Target, a YbaB/EbfC family DNA-binding protein from Pseudonocardiaceae: MASGYNRHMAEPRWDGLLSGDPGQAERGIDDWVEGMRNRADRLKALRDQMEQIRVTETSVNGAVVVTVDSTGSPVDVRFTDRAASVRPDDLGRLFMSTLNAARARIAGEVRAATESQVGDDLPDTRRMVVDAYRDRFGDTPPPAPRARRHVDDDFGDDSYLR
Starting binder, 74 residues: MSEKEILEKILKILEKYEKETDKLYDEIDKESEDFDDDGDPIGVITKALLQILLKELKFFEKRIEKLLKAIKKS

In silico complex, binder last:
């Protein structure tokens, strides 16, 4: 009955050695060694893919565009023409909120890369990576599509932009 | 094939895989040294994951060594 709980076990199959069938034992050991090499290669590929992660976030008014890498560091900042009508103090706040919004999405990108490289055959590994990045950056799911919605709460603050 | 010939073939297979496992352990151990853990969370996680694989390889090596020892005693 316990055999169902060993589907991700690390041990080679030894049955052929005990039954006197060395060919079957050799195949089981070969498969296990190849599996270990494959796991190591996929972990290295995951690290490489994580180094390529870029998250780009745009401020709600479109004035600021920030791109961060997987460490949360900004690697690009762009101010659009809409920034010209924004006060300098407000532009700084927009930058910081946009940066923080970009950083909040890093865990989701790491989760996607981990699922791509590690899959179901290393579930403890997948959980460890996803949890570590969630703890560091939070896990903000992708928002519902931001189809062309105007902010519909525009009472009382139009004088702010003058 | 005699019992002696079967045991000799099994010994050669186990010695081969002990050698291959040692080689793979050394390769992964060497590669894990490339990941610096000084504040780089990607490197820290990658090194920890590779070290889990090294523990699995070490466990396998001990099982092979135990089997080789038992066969040679008989």
């Amino acid at each position: 009955m316990a055999s169902g709980y060993n589907r991700h076990m690390a041990e080679p199959r030894w049955d052929g050695l005990l039954s006197g069938d060395p060919g079957q034992a050799e195949r089981g050991i070969d498969d296990w060694v190849e599996g270990m090499r494959n796991r190591a290669d996929r972990l290295k590929a995951l690290r490489d893919q994580m180094e390529q992660i870029r998250v780009t976030e745009t401020s709600v008014n479109g004035a600021v565009v920030v791109t961060v890498d997987s460490t949360g560091s900004p690697v690009d900042v762009r101010f659009t023409d809409r920034a010209a009508s924004v006060r300098p103090d407000d532009l700084g706040r927009l930058f910081m909120s946009t940066l923080n919004a970009a950083r909040a999405r890093i865990a989701g990108e790491v989760r996607a890369a981990t699922e791509s490289q590690v899959g179901d055959d290393l579930p403890d590994t997948r959980r460890m990576v996803v949890d570590a990045y969630r703890d560091r950056f939070g896990d903000t799911p992708p928002p519902a599509p931001r189809a062309r919605r105007h902010v519909d709460d525009d009472f009382g603050d139009d004088s702010y932009l003058r | 094939m005699s019992e002696k010939e079967i045991l000799e073939k099994i010994l050669k297979i186990l010695e081969k895989y002990e050698k291959e496992t040692d080689k793979l352990y050394d390769e992964i151990d060497k590669e894990s040294e490339d990941f610096d853990d000084d504040g780089d969370p990607i490197g820290v996680i990658t090194k920890a994951l590779l070290q889990i694989l090294l523990k699995e390889l070490k466990f396998f090596e001990k099982r092979i060594e135990k089997l080789l020892k038992a066969i040679k005693k008989s």

Everything here, structures and outcomes alike, is computed; nothing has been measured in a laboratory. The site on the target is mostly helical, from Pro22 to Met50 and from Asp124 to Arg136, with a loop from His8 to Gly20 alongside. It mixes greasy residues (Leu17, Ile29, Trp32, Val33, Leu43, Val129) with charged ones (Glu26, Asp30, Arg37, Lys44, Arg47). The binder is a pair of helices joined by a short loop, and both helices touch the target. Each design below changes the best one so far, called the reference. Try to guess each answer before reading on.

What happens if the starting design, our first reference, takes K9Y + E31I + P41L? On helix 1, Lys9 only grazes target Pro22, while Glu31 packs on target Lys44 and forms a salt bridge with it. Pro41, in helix 2, packs on target Arg136.

The design ranks better, so all three changes are carried forward. Tyr9 packs on Pro22 and hydrogen-bonds to Glu26, Ile31 keeps its packing on Lys44 without the salt bridge, and Leu41 reaches Ala132, Tyr133 and Arg136. Added greasy contact probably helps, though the three changes cannot be separated.

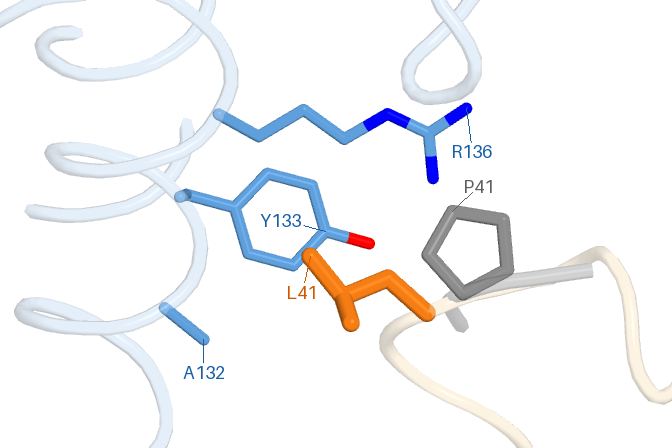
P41L beside target Ala132, Tyr133 and Arg136, with the old side chain gray, the new one orange and the target's residues blue. Here and below, any dashes link polar atoms that lie close in one sampled model; the description keeps to bonds found in a majority of the models.

Does the new reference tolerate Y17F + K55E + L57F? Tyr17, on helix 1, packs on target Glu26, Ile29 and Asp30, and its side chain hydrogen-bonds to Asp30 and to the backbone of Glu26 and Asp30. On helix 2, Lys55 has no steady contact and Leu57 packs on target Trp32 and Met36.

Predicted binding is far weaker, and the reference stays. The model no longer settles on a clear placement for the binder, so there are no new contacts to read. Phe17 lacks the hydroxyl that Tyr17 uses for hydrogen bonds, which may contribute, but the other two changes share the suspicion.

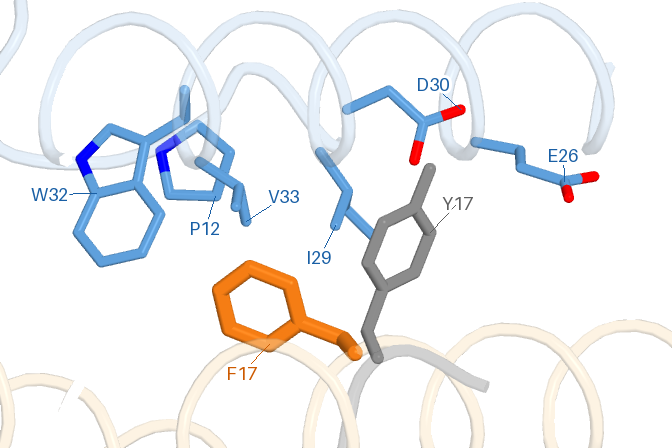
Y17F, with target Pro12, Glu26, Ile29, Asp30, Trp32 and Val33.

How much do two positive charges matter? K16N + R63N replaces both with a neutral, polar residue. Lys16, on helix 1, forms salt bridges with target Glu26 and Asp30; Arg63, late in helix 2, pairs with target Glu11 and packs on Trp14.

This design ranks far worse, and neither change is kept. Again the binder has no dependable modelled position. Asparagine carries no charge, so losing attraction to the target's acids is a fair inference, without showing which position matters more.

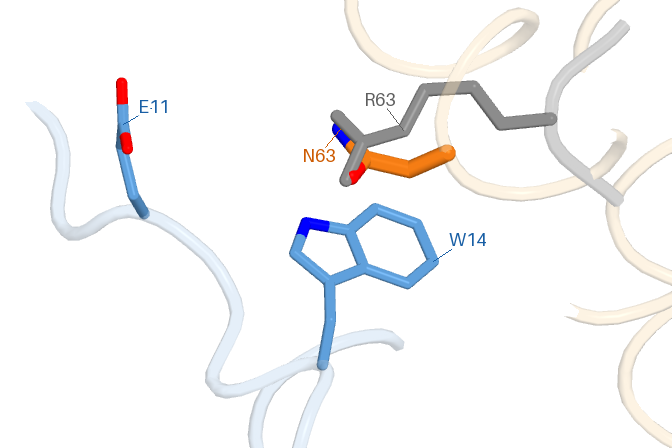
R63N, with target Glu11 and Trp14.

What do I28P + L53V do to the middle of each helix? Ile28, on helix 1, packs on target Ala40. Leu53, on helix 2, packs on target Met36, Arg39 and Ala40.

The pair is expected to reduce affinity by a large margin, so the reference is unchanged. The predicted complex loses its definition. Proline disfavors a regular helix, which makes I28P a natural suspect, but the smaller Val53 was tested only beside it.

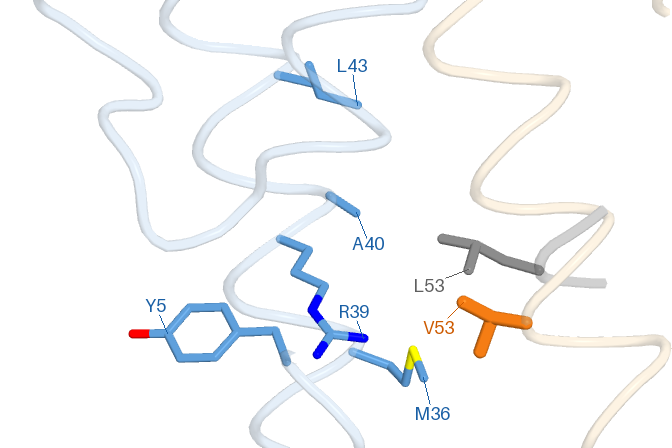
L53V, with target Tyr5, Met36, Arg39, Ala40 and Leu43.

Can I6F + I10V + I52K improve the reference? On helix 1, Ile6 has no steady contact, while Ile10 packs on target Leu17 and Leu18. Ile52, on helix 2, packs on target Tyr5.

Predicted binding is stronger, and all three changes enter the reference. Phe6 now packs on Leu18 and Pro22, Val10 keeps Leu17, and Lys52 makes no steady contact. The larger aromatic at position 6 may account for some of the gain, though no variant isolates it.

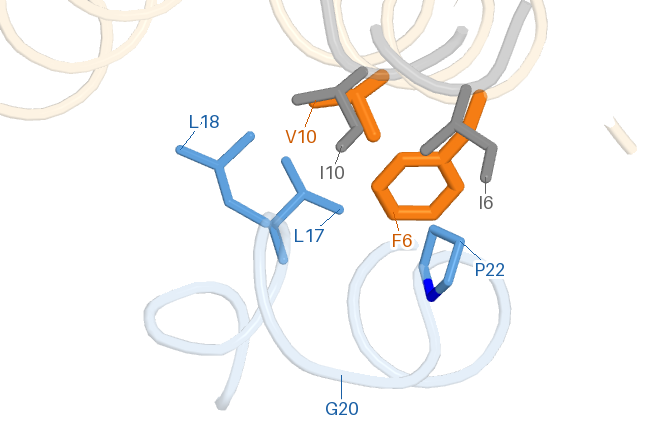
I10V and I6F, with target Leu17, Leu18, Gly20 and Pro22.

What follows from Y9F + R63Y + I64K? Tyr9 packs on target Pro22 and hydrogen-bonds to Glu26. Arg63 packs on target Glu11 and Trp14 and forms salt bridges with Glu11 and Asp15, while its neighbor Ile64 just grazes Trp14.

The answer is a far worse rank, and the reference holds. Phe9 keeps Pro22 but loses the hydrogen bond, Tyr63 packs on Trp14 and Leu17 without any salt bridge, and Lys64 finds no steady contact. The binder also shifts on the target. Lost polar and charged partners are a plausible cause, shared among the changes.

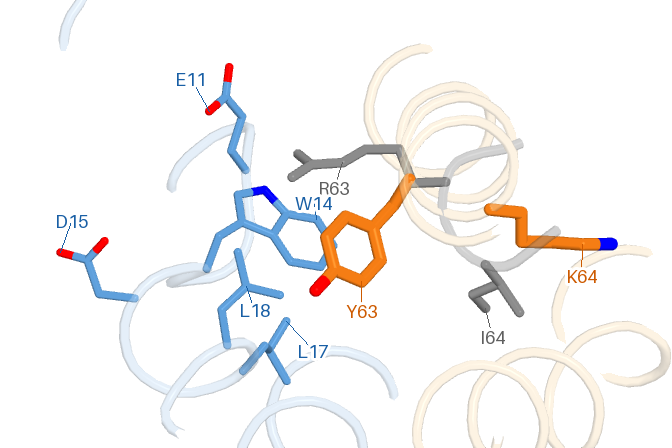
R63Y and I64K, with target Glu11, Trp14, Asp15, Leu17 and Leu18.

Does the first helix accept F6L + Y9N + F35W? Phe6 packs on target Leu18 and Pro22, Tyr9 packs on Pro22 and hydrogen-bonds to Glu26, and Phe35, near the helix's end, packs on target Arg47.

Predicted binding is much weaker, and none of the three is kept. Leu6 makes only faint contact with Leu17, Leu18 and Gly20, Asn9 has no steady partner, and Trp35 still packs on Arg47. The losses at 6 and 9 fit smaller side chains covering less of the target, although the design cannot say which counts most.

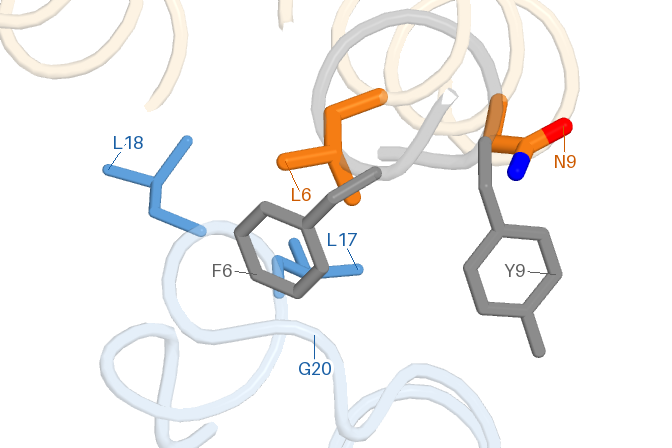
F6L and Y9N, the old binder laid onto the new pose, with target Leu17, Leu18 and Gly20.

If Tyr17 becomes a charged residue, can it still serve? The design is Y17K + L41I + F60K. Tyr17 packs on target Glu26, Ile29 and Asp30 and hydrogen-bonds to Asp30 and the backbone of Glu26. Leu41 packs on target Ala132, Tyr133 and Arg136; Phe60, on helix 2, packs on Pro12, Trp14, Ile29 and Trp32.

It ranks worse, and the reference remains. Lys17 does gain a salt bridge with Asp30 and packs there and on Val33, but Ile41 keeps only Tyr133 and Lys60 only the two tryptophans. The binder shifts as well. One new charge pair probably does not repay the packing lost across the three sites.

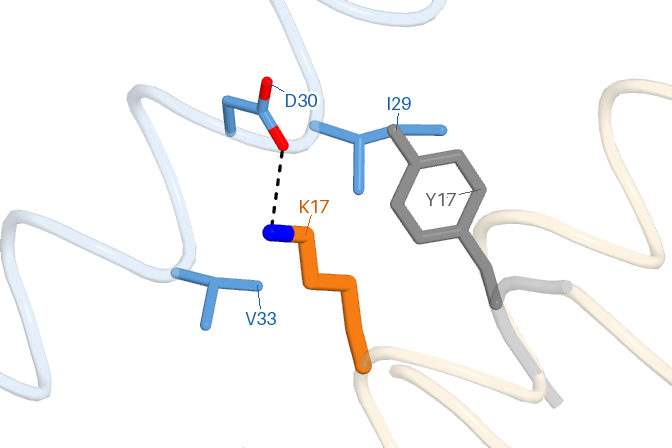
Y17K, the old binder laid onto the new pose, with target Ile29, Asp30 and Val33.

What if L41Q + L57F changes helix 2 at two greasy contacts? Leu41 packs on target Ala132, Tyr133 and Arg136, and Leu57 packs on target Trp32 and Met36.

The design is expected to reduce affinity sharply, so both leucines stay. No trustworthy arrangement emerges from the model. Glutamine is polar where leucine was greasy, a possible cause, but the bulkier Phe57 may matter just as much.

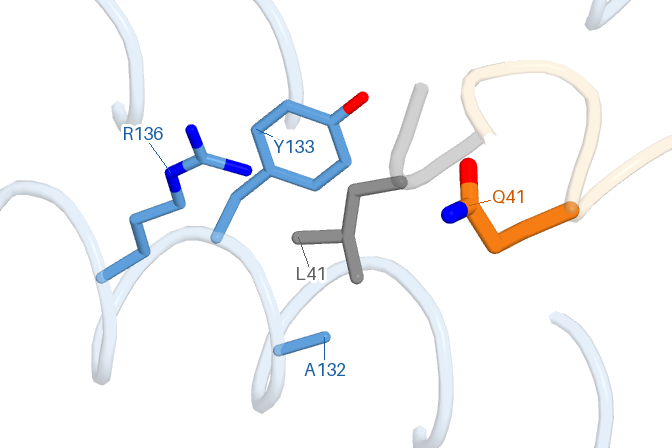
L41Q, the variant laid onto the earlier design's pose, with target Ala132, Tyr133 and Arg136.

Would a positive charge at 41 fare differently, in L41R + I45M + L57F? Leu41 and Leu57 have the contacts just described, and Ile45, between them on helix 2, packs on target Met128 and Val129.

This one also ranks far worse, leaving the reference alone. The modelled interface is too uncertain to interpret. Arg41 would sit in a neighborhood that includes the target's own Arg136, so like charges may repel, yet the other two changes cloud the reading.

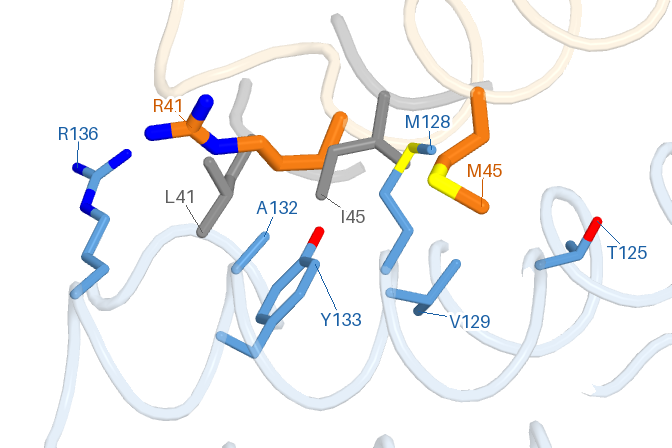
I45M and L41R, with target Thr125, Met128, Val129, Ala132, Tyr133 and Arg136.

Is there room for two tryptophans in L24W + I42V + L50W? Leu24, on helix 1, packs on target Arg37, and Leu50, on helix 2, packs on Ala40 and Leu43. Ile42 packs on target Leu46, Arg47, Met50, Val129 and Tyr133, and its backbone hydrogen-bonds to Tyr133.

Predicted binding falls by a wide margin, and nothing is carried forward. The binder's placement becomes unclear. Tryptophan is much larger than leucine, so crowding is a reasonable guess; the modest trim at 42 cannot be judged here.

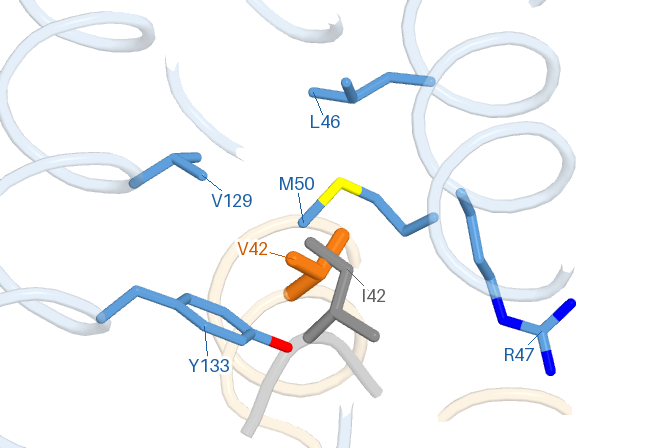
I42V, with target Leu46, Arg47, Met50, Val129 and Tyr133.

What does L49Q + F60V do on helix 2? Leu49 packs on target Leu43, Thr125 and Met128. Phe60 packs on target Pro12, Trp14, Ile29 and Trp32.

The design ranks better and becomes the reference, with both changes kept. Gln49 holds Leu43 and Thr125 and adds a hydrogen bond to Thr125, while Val60 still packs on Pro12, Trp14 and Trp32 and picks up Glu11. A polar side chain meeting a polar partner is one likely benefit, but the credit remains shared.

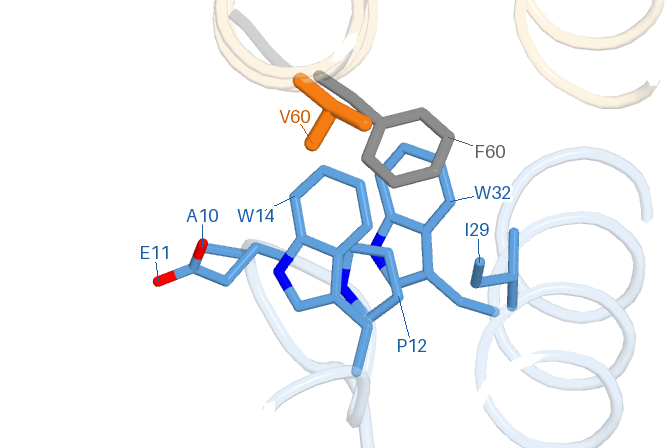
F60V, with target Ala10, Glu11, Pro12, Trp14, Ile29 and Trp32.

How does the updated reference respond to E20D + E27M + I42A? On helix 1, Glu20 has no steady contact and Glu27 forms a salt bridge with target Arg37. Ile42 packs on target Leu46, Arg47, Met50, Val129 and Tyr133, with its backbone hydrogen-bonded to Tyr133.

It ranks worse, so the changes are dropped. Asp20 lies near target Asp30, a like charge; Met27 packs on Arg37 without the salt bridge; Ala42 keeps the backbone hydrogen bond but packs only on Met50 and Tyr133. The smaller side chain at 42 and the lost charge pair at 27 may both contribute.

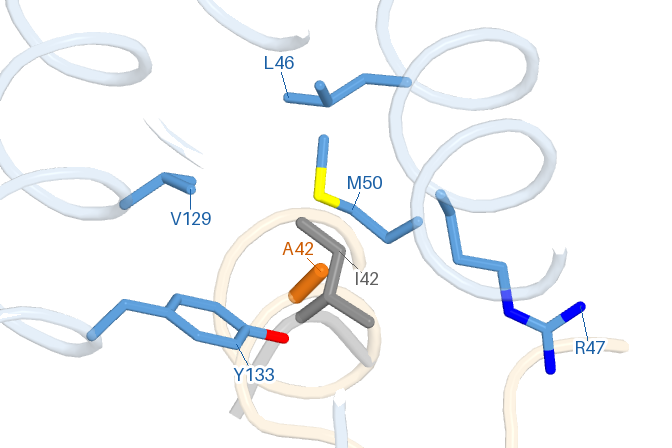
I42A, with target Leu46, Arg47, Met50, Val129 and Tyr133.

What does the far end of helix 2 contribute, judging by E56A + L67Y? Glu56 hydrogen-bonds to target His8 and packs on Ala10. Leu67 brushes target Leu17 and Leu18.

Predicted binding is far weaker, and the reference stands. The model offers no firm position for the binder. Ala56 cannot make the side-chain hydrogen bond, which may matter, but such light contacts hardly explain so large a drop.

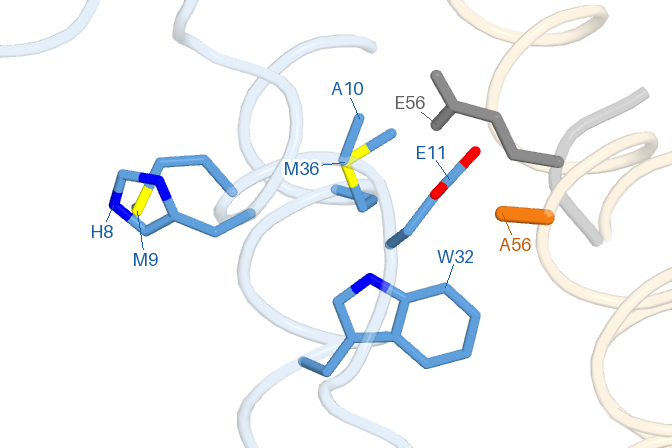
E56A, with target His8, Met9, Ala10, Glu11, Trp32 and Met36.

Can a larger aromatic and a new charge help helix 1, as in F6W + I13R + I71V? Phe6 packs on target Leu18 and Pro22, and Ile13 packs on Leu17, Pro22 and Glu26. Ile71, near the end of helix 2, touches Leu18 lightly.

The trio is expected to reduce affinity, and the reference is retained. Trp6 keeps Leu18 but not Pro22, Arg13 forms a salt bridge with Glu26 in place of its greasy packing, and Val71 changes little. Lys16 meanwhile loses its own salt bridge with Glu26, so the new charge may simply replace an old one.

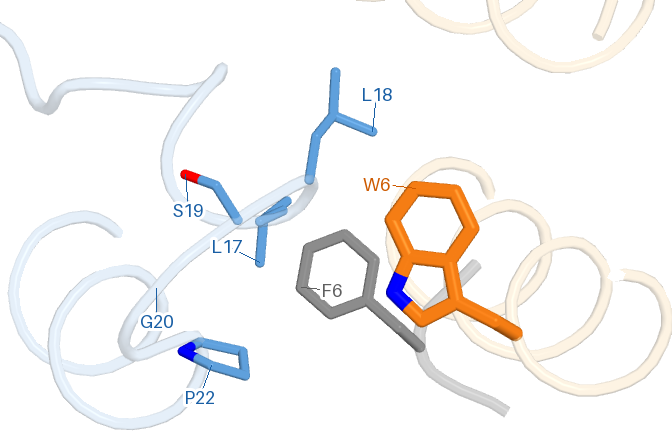
F6W, with target Leu17, Leu18, Ser19, Gly20 and Pro22.

And if Glu27's charge is reversed, in E27R + D34S + L57K? Glu27 forms a salt bridge with target Arg37, Asp34 has no steady contact, and Leu57 packs on target Trp32 and Met36.

This design ranks far worse, and the reference is unchanged. Arg27 packs on Arg37 and finds a salt bridge with target Asp41, Ser34 remains without a partner, and Lys57 loses both of Leu57's contacts. Placing arginine against arginine and a charge where leucine was buried in contact both look unfavorable, with no way to divide the blame.

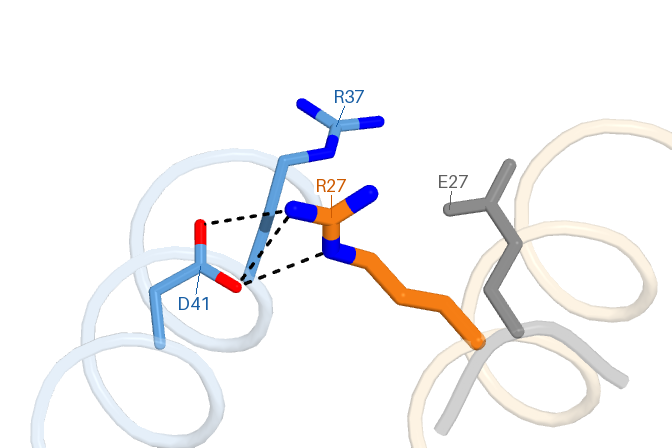
E27R, with target Arg37 and Asp41.

The best design overall is therefore the reference carrying K9Y, E31I, P41L, I6F, I10V, I52K, L49Q and F60V, and it is predicted to bind far more strongly than the start: MSEKEFLEYVLKILEKYEKETDKLYDEIDKISEDFDDDGDLIGVITKAQLQKLLKELKFVEKRIEKLLKAIKKS

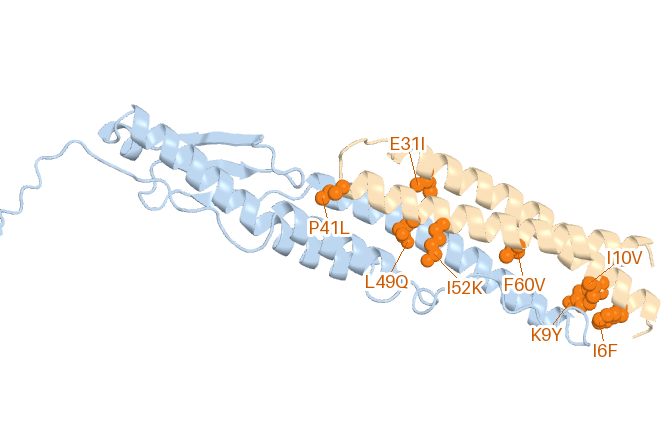
The whole complex, target pale blue and binder pale orange, with the side chains that differ from the start as orange spheres.

What does this target want from a binder? The predictions favor greasy side chains along both helices, with polar ones set where the target offers a partner. Near the start of helix 1, phenylalanine at 6 and tyrosine at 9 cover Leu18 and Pro22; the alternatives tried at both places ranked lower, always in company. Tyrosine at 17 combines packing with hydrogen bonds, and neither phenylalanine nor lysine replaced it successfully.

On helix 2, leucine at 41, isoleucine at 42 and leucine at 57 carry much of the packing. Polar, charged or resized replacements there all came in designs that ranked lower. Position 60 is more adaptable: valine came with a gain, lysine with a loss. Glutamine at 49 suits Thr125.

Charge should oppose charge. The favored pattern places Lys16 by Glu26, Glu27 by Arg37 and Arg63 by Glu11. It seems wise to avoid proline within a helix, tryptophan in place of leucine at 24 or 50, and charge in greasy contacts. Because changes were always tested together, these are leanings to test one at a time, not settled rules.